Q: What is the target, and where does the binder sit?

A: It is a phosphoglycerate mutase family protein from Nocardia huaxiensis, possibly a single domain. The site spans helices and neighbouring loops, mixing hydrophobic and polar side chains with several arginines. Structures and outcomes here are computed rather than measured, so every binding effect is a prediction.

Q: Here is the target sequence: MAVLVVRHGLSEANNRHNLGTPAFGAADARLMEFGRQQAALMGQTLRQEHGIDCAAIEVAVSGMARTRETALAAGLVTMTEYPALNEVDQTSDRQTVRRMIDERRLSATALAAAEAVLADPPRETIWITHGLLIAALCRLTGVPETDRFIPRFCEIRRLPLPGR

And the starting minibinder, 80 residues long: MSKLKKKELKELRKLVKVLEEAIEIFEEAEKEIIKQFKKLGISVLYVDVPGMPGYPVANGLIMVKMAKYKVKDEIKKLES

Structure prediction before any mutation:
């Protein structure tokens, strides 16, 4: 009925020291140690609060390494990659993205990516994906916006899917 | 269930409540940090990452939540 969407843990692609370099937003960026700790906690939350058998359940991840590493650190071992779950706006100007986030605005690219996901959603009931894409998915499905427009690293949000 | 198991379960449930109170305190501290950063014009996008003033609270919150879940696992073992 609902899908749990999870933002990947803190990674080198989110490291402030890499702003303006190829490392920022890199598809192969690895989780930082704190990101692994965030993922481990998310896995316990799935088990304890959602009744999920993390060793058995299938999860959707994006084509970006940090989502696969988040799944593994959470104890989610059976995963399928969906490039449709990739992050959007990765090369956009940093000040522009910050201003848009402060104003709770999403780019046309972000909304189009979320629309594509909703038109052909992953089969899995847990999706590990990225902050801007989750914000767009929540907007398009009517999930109430919270204090945090962009989810925290490893924050779990419940996404209603039509037709499930 | 034995009287000893009942006493042990009671103590572990008390511990869970203490950990839940600690979590609430950490969550309130986080809310206040976000509030103050917004007043100062500091982005809250990364308030909870290493090197930022909010990181010690975010890290502590992870650790207290993990401790709570470990205690709950012990309760499940005793109840089985």
């Amino acid at each position: 009925m609902a899908v749990l969407v999870v933002r990947h843990g803190l990674s080198e692609a989110n490291n402030r020291h890499n702003l303006g370099t190829p490392a920022f937003g890199a598809a192969d960026a690895r989780l930082m140690e704190f990101g692994r700790q965030q993922a481990a906690l998310m896995g316990q939350t799935l088990r304890q609060e959602h009744g999920i058998d993390c060793a058995a359940i299938e999860v959707a991840v994006s084509g970006m390494a940090r989502t696969r590493e988040t799944a593994l650190a959470a104890g989610l071992v059976t995963m399928t990659e969906y490039p449709a779950l990739n992050e959007v706006d990765q090369t956009s100007d940093r000040q522009t993205v910050r201003r848009m986030i402060d104003e709770r605005r999403l780019s046309a690219t972000a909304l189009a990516a979320a629309e594509a996901v909703l038109a052909d959603p992953p089969r899995e009931t847990i999706w590990i994906t990225h902050g801007l894409l989750i914000a767009a998915l929540c907007r398009l499905t009517g999930v109430p916006e919270t204090d945090r427009f962009i989810p925290r690293f490893c924050e779990i949000r419940r996404l209603p899917l039509p037709g499930r | 269930m034995s009287k000893l198991k009942k006493k042990e379960l009671k103590e572990l449930r008390k511990l869970v409540k203490v950990l839940e109170e600690a979590i609430e305190i950490f969550e309130e501290a986080e809310k206040e940090i976000i509030k103050q950063f917004k007043k100062l014009g500091i982005s809250v996008l990364y308030v909870d990452v290493p090197g930022m003033p909010g990181y010690p609270v975010a890290n502590g919150l992870i650790m207290v939540k993990m401790a709570k879940y470990k205690v709950k696992d012990e309760i499940k073992k005793l109840e089985s």

How do they meet?

A: The binder's second helix lies along target Phe34, Leu41 and Gln48. A binder loop reaches target Leu10, Arg16 and Phe153, and the first helix forms a salt bridge with target Arg152. Each round mutates the incumbent, the best design so far.

Q: Does Y69G make this a better binder?

A: No, it is predicted to be worse, so the start stays. Binder Tyr69, on the second helix, rests against target Leu41, Gln44, Thr45 and Gln48 and hydrogen-bonds to Glu49. Glycine keeps only a backbone hydrogen bond to target Gln48, which suggests that the ring and its hydroxyl matter.

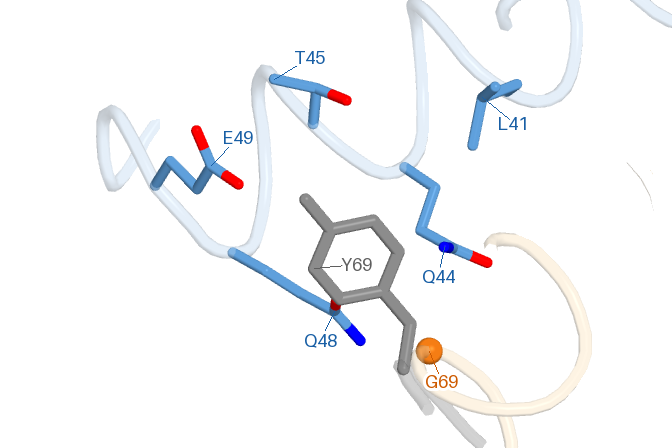
Y69G near target Leu41, Gln48 and Glu49, with the old side chain gray, the new residue orange and target residues blue. The close-ups each come from a single predicted structure, whose polar contacts are dashed; some don't hold up in repeat predictions, and the text doesn't count them.

Q: How does Y69R/D73E alter recognition of the target?

A: Predicted recognition worsens greatly. Binder Asp73 normally forms a salt bridge with target Arg47 and a hydrogen bond with Gln48, a helical turn beyond the tyrosine. The variant cannot be placed reliably, so its contacts are unknown and neither mutation can be singled out.

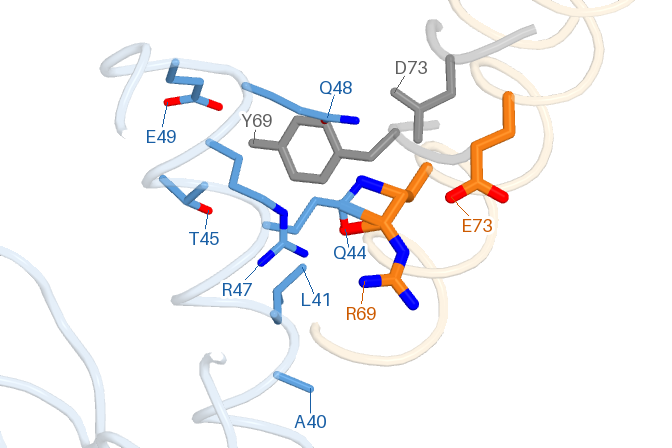
Y69R/D73E with target Leu41, Arg47, Gln48 and Glu49.

Q: Is Y46E/Y69N worse at binding than the incumbent?

A: Yes, far worse in the predictions, with no dependable bound arrangement. The binder loses both the loop ring that meets target Phe153 and the helix ring beside target Leu41. Smaller polar side chains probably cannot replace that packing.

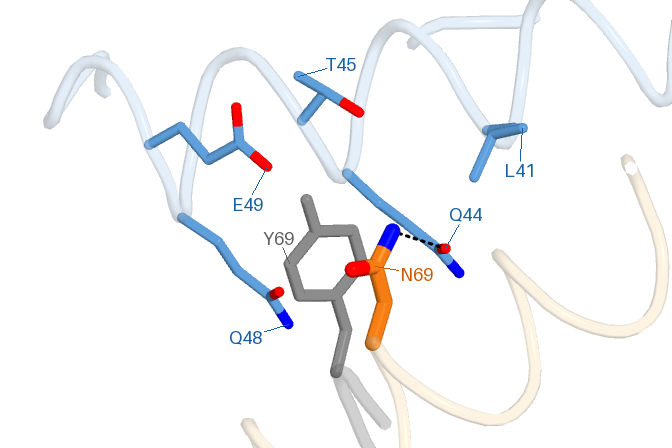
Y69N with target Leu41, Gln44, Thr45 and Gln48.

Q: With D48E/V49N, does the binder become less sticky?

A: No, it is predicted to be stickier, and both loop mutations carry forward. Binder Val49 lay against target Leu10 and Phe153; asparagine instead meets target Arg16 and hydrogen-bonds to its backbone. Binder Glu48, like the aspartate, only grazes the surface. Binder Tyr46 moves from target Phe153 to Arg16 and Leu19, and binder Leu45 gains target Ile101. The loop seems to reseat, though neither mutation alone can claim the gain.

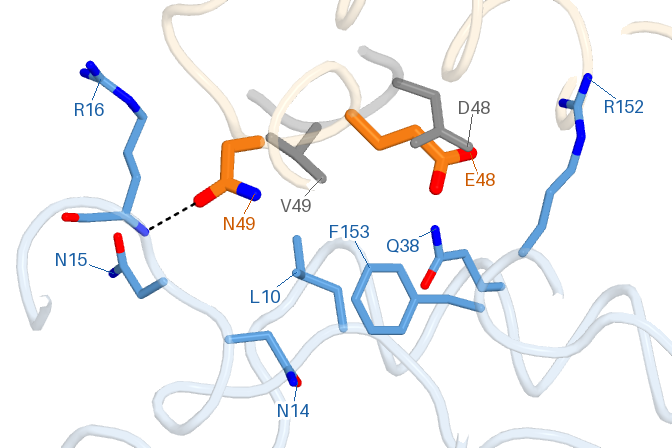
D48E/V49N with target Leu10, Arg16, Arg152 and Phe153.

Q: Would P50I/Y69W hurt how the binder sticks?

A: Yes, it is predicted to hurt badly, leaving no trustworthy placement. Binder Pro50 touches target Met32 and may hold the loop's shape, while tryptophan lacks the hydroxyl that binder Tyr69 offers target Glu49. Either change could be responsible.

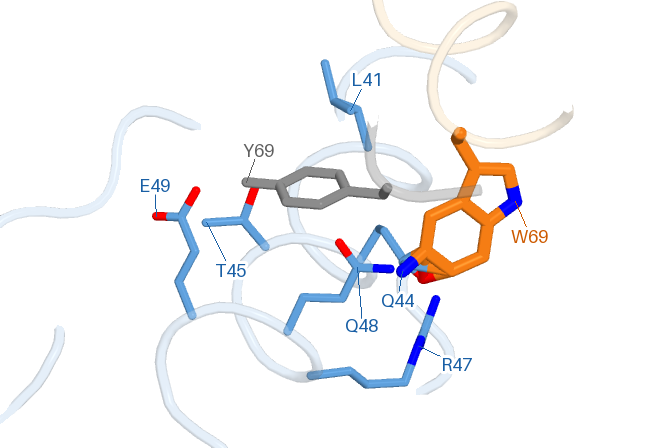
Y69W with target Leu41, Thr45, Gln48 and Glu49.

Q: Would E30P/I34Q bind any differently from the incumbent?

A: Yes, more weakly, as modelled. Binder Glu30 supplies the salt bridge to target Arg152; proline makes no lasting contact and may distort the first helix. Binder position 34 only brushes target Arg148 either way.

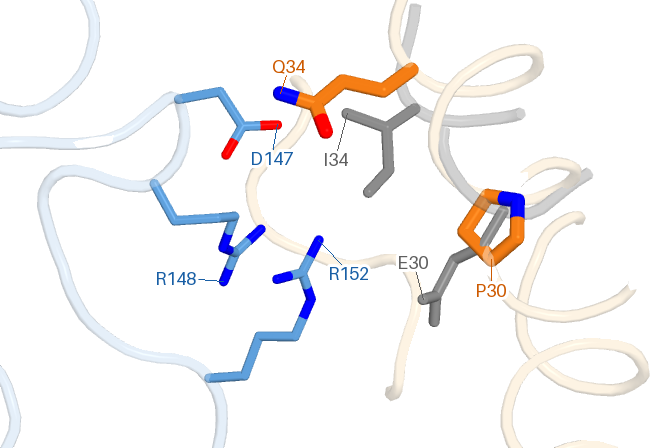
E30P/I34Q with target Asp147, Arg148 and Arg152.

Q: Does N59Y make it a better binder?

A: Yes, it is predicted to, and it joins the incumbent. Both asparagine and tyrosine at this second-helix position lean on target Phe34. That unchanged partner does not explain the gain, but an aromatic ring plausibly suits phenylalanine better than a small amide does.

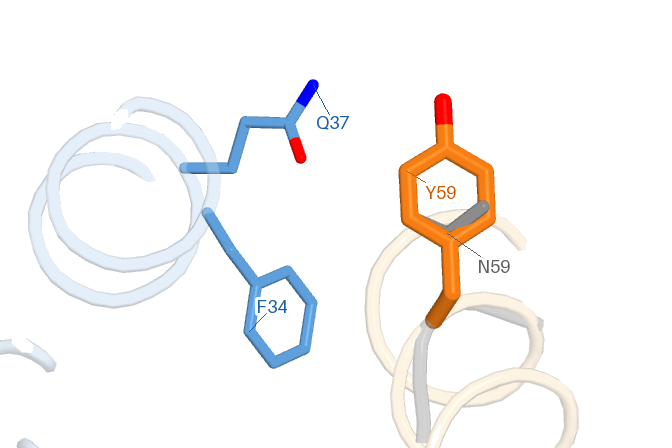
N59Y with target Phe34 and Gln37.

Q: How does V47L/M66I alter recognition?

A: Predicted recognition improves, and both mutations are kept. Binder loop position 47 still only skims the target, while on the helix Ile66 retains methionine's contact with target Leu41 but drops Gln44. The benefit may be indirect, since binder Glu48 now settles against target Phe34, Arg152 and Phe153.

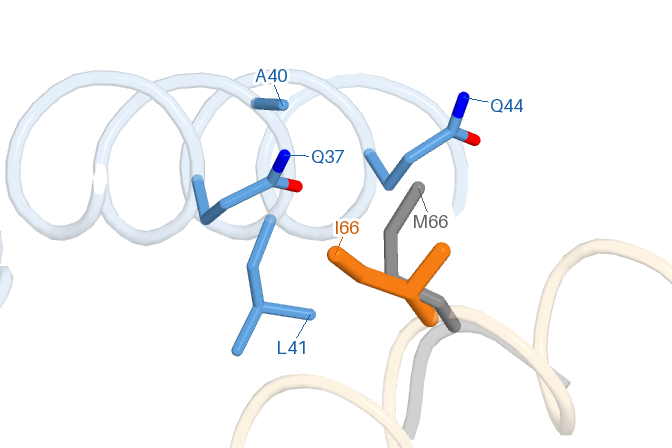
M66I with target Gln37, Ala40, Leu41 and Gln44.

Q: Is L45E worse at binding than the incumbent?

A: Yes, it is predicted to be much worse. Binder Leu45 reaches from the loop into a hydrophobic patch of target Val97, Ile101 and Ile150. Glutamate keeps only Ile101 of these and forms a salt bridge with target Arg148, which apparently cannot repay the lost nonpolar packing.

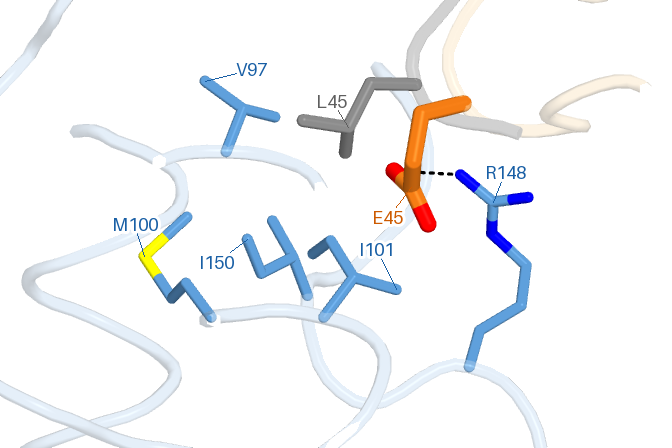
L45E with target Val97, Ile101, Arg148 and Ile150.

Q: With Y46D/I62T, does the binder become less sticky?

A: Yes, less sticky in the predictions. On the binder's helix, Ile62 spans target Phe34, Gln37, Gln38 and Leu41, whereas threonine reaches only Phe34. In its loop, Asp46 trades the tyrosine's contacts with target Arg16 and Leu19 for Phe153 and a salt bridge to Arg7. Again, lost packing seems to outweigh new charge pairing.

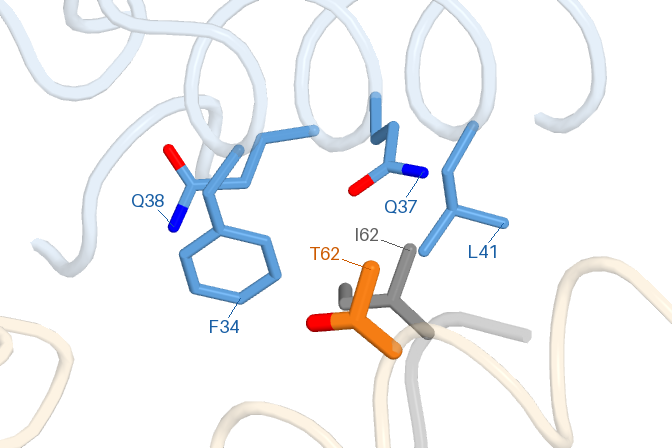
I62T with target Phe34, Gln37, Gln38 and Leu41.

Q: Would E48Y hurt how it sticks?

A: Yes, it is expected to hurt severely. Binder Glu48 lies against target Phe34, Arg152 and Phe153 and forms a salt bridge with that arginine. Tyrosine meets target Leu10 and Phe34 but cannot pair charges, and binder Leu45 slips off target Ile101 and Ile150. The glutamate may help position the whole loop.

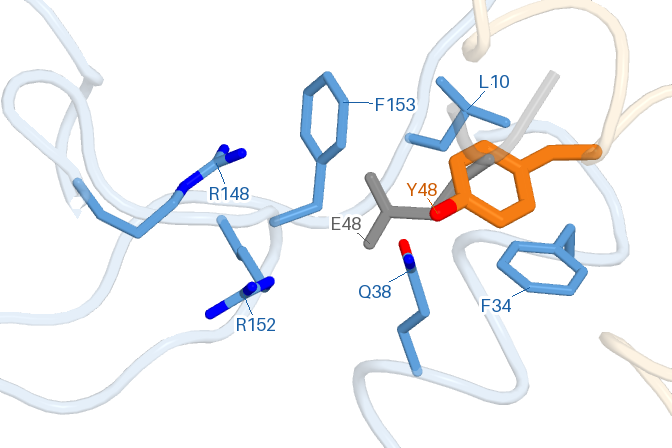
E48Y with target Leu10, Phe34, Arg152 and Phe153.

Q: Would L45A/Y69P bind any differently from the incumbent?

A: Yes, far more weakly, by prediction. Alanine gives up the patch around target Ile101, and proline scarcely reaches target Gln44 and Gln48. Binder Asp73 also loses its bonds to target Arg47 and Gln48, perhaps because proline disrupts the helix.

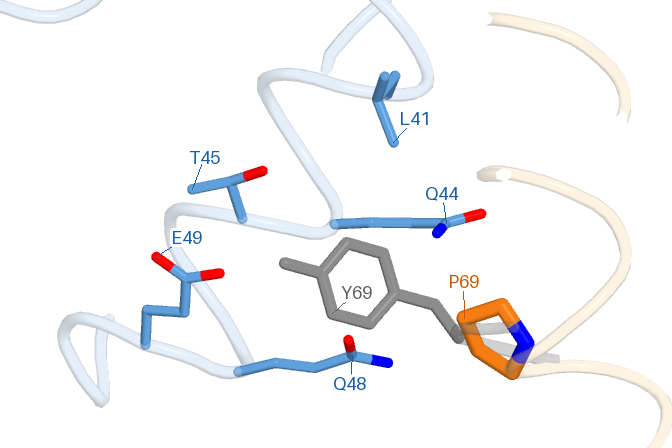
Y69P with target Leu41, Gln44, Gln48 and Glu49.

Q: Does L45I/A58E make it a better binder?

A: No, a much worse one, as modelled. Binder Ile45 merely grazes target Val97, hinting that the patch needs leucine's shape as well as its oiliness. On the helix, binder Glu58 keeps alanine's contact with target Phe34 and adds a hydrogen bond to Gln38, but a charge beside that ring could also be costly.

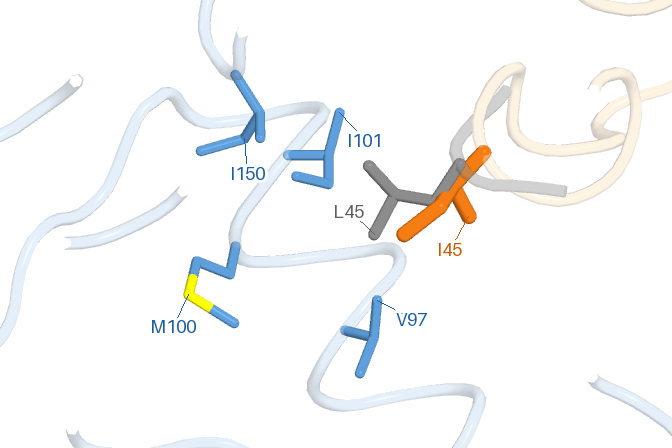
L45I with target Val97, Met100, Ile101 and Ile150.

Q: How does P50L/K65Y alter recognition?

A: Predicted recognition worsens sharply. In the incumbent, Pro50 meets target Met32, and the helix residue Lys65 meets target Leu41. The variant finds no convincing position, so contacts cannot explain the loss. This echoes the earlier replacement of binder Pro50, though each came with another mutation.

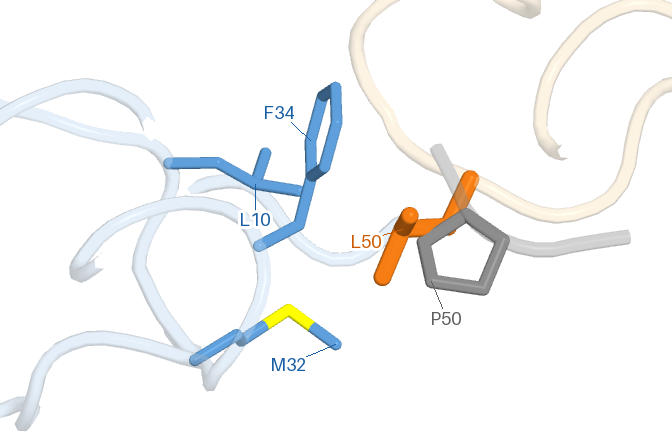
P50L with target Leu10, Met32 and Phe34.

Q: Is L47Y/Y69H worse at binding than the incumbent?

A: Yes, predicted binding is far worse. Binder His69 touches target Gln44 and hydrogen-bonds to Gln48, but loses Leu41, Thr45 and Glu49, probably because it lacks tyrosine's reach. Binder position 47 remains at the fringe of target Arg152, although its mutation may contribute.

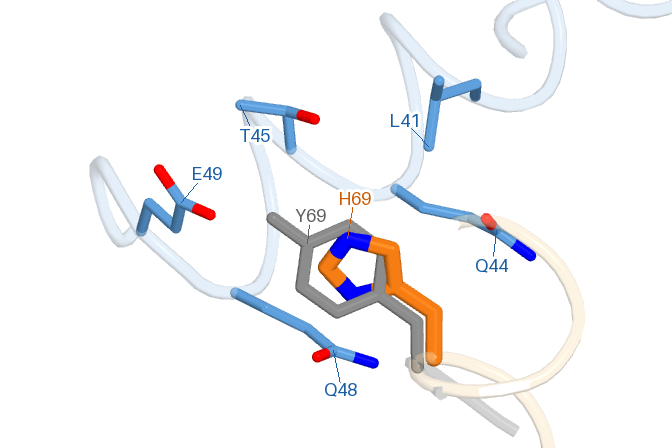
Y69H with target Leu41, Gln44, Gln48 and Glu49.

Q: With I62V/K65V, does the binder become less sticky?

A: Yes, it is predicted to be less sticky. Binder Val62 keeps target Phe34 and Leu41 but loses Gln37 and Gln38, while binder Val65 touches target Leu41 as lysine did. Shorter reach and valine's poor fit in helices could both matter.

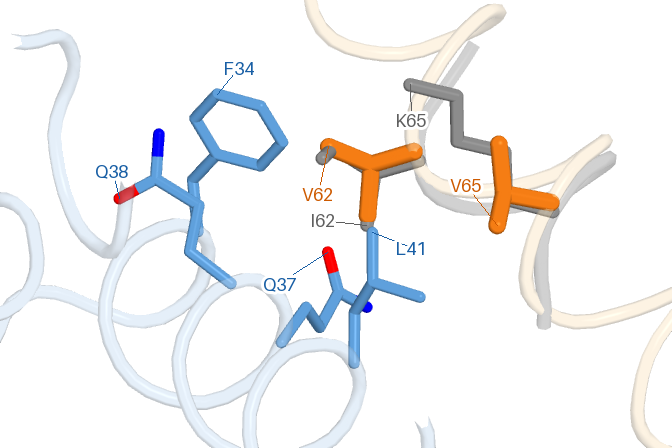
I62V/K65V with target Phe34, Gln37, Gln38 and Leu41.

Q: Which design is best overall?

A: The one carrying V47L/D48E/V49N/N59Y/M66I, predicted to bind far better than the start, with a confidently modelled interface.

Its sequence is: MSKLKKKELKELRKLVKVLEEAIEIFEEAEKEIIKQFKKLGISVLYLENPGMPGYPVAYGLIMVKIAKYKVKDEIKKLES

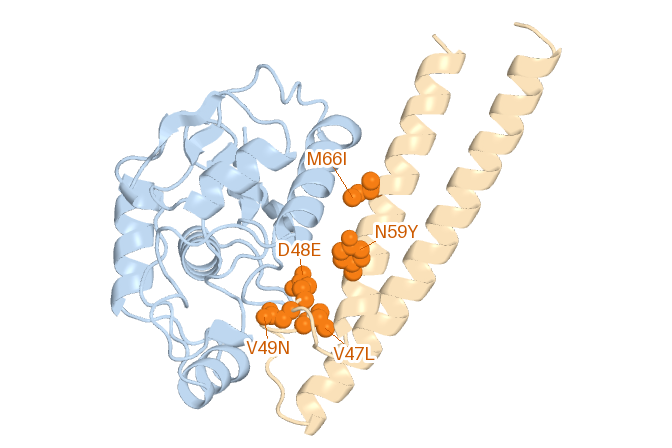
The whole final complex, with the target pale blue, the binder pale orange and side chains that differ from the start as orange spheres.

Q: What does this target want from a binder?

A: Along the binder's second helix, the predictions favor an aromatic Tyr59 against target Phe34; in the final model it also hydrogen-bonds to target Glu33. They favor a hydrophobic Ile62 spanning target Phe34 and Leu41, and binder Tyr69, whose ring covers target Leu41 while its hydroxyl reaches target Glu49.

In the binder's loop, they favor Leu45 for the target's hydrophobic patch, Tyr46 against target Arg16 and Leu19, an Asn49 amide for the target backbone, and probably Pro50 for shape. Acidic binder residues suit the arginines: Glu30 and Glu48 pair with target Arg152, and Asp73 with target Arg47.

The predictions argue against shrinking the packing residues, putting proline in the helices, or trading hydrophobic contact for a salt bridge. The evidence is clearest at binder positions 45, 48, 59 and 69, where single mutations isolate the effect; the rest is inferred from paired mutations and modelled contacts.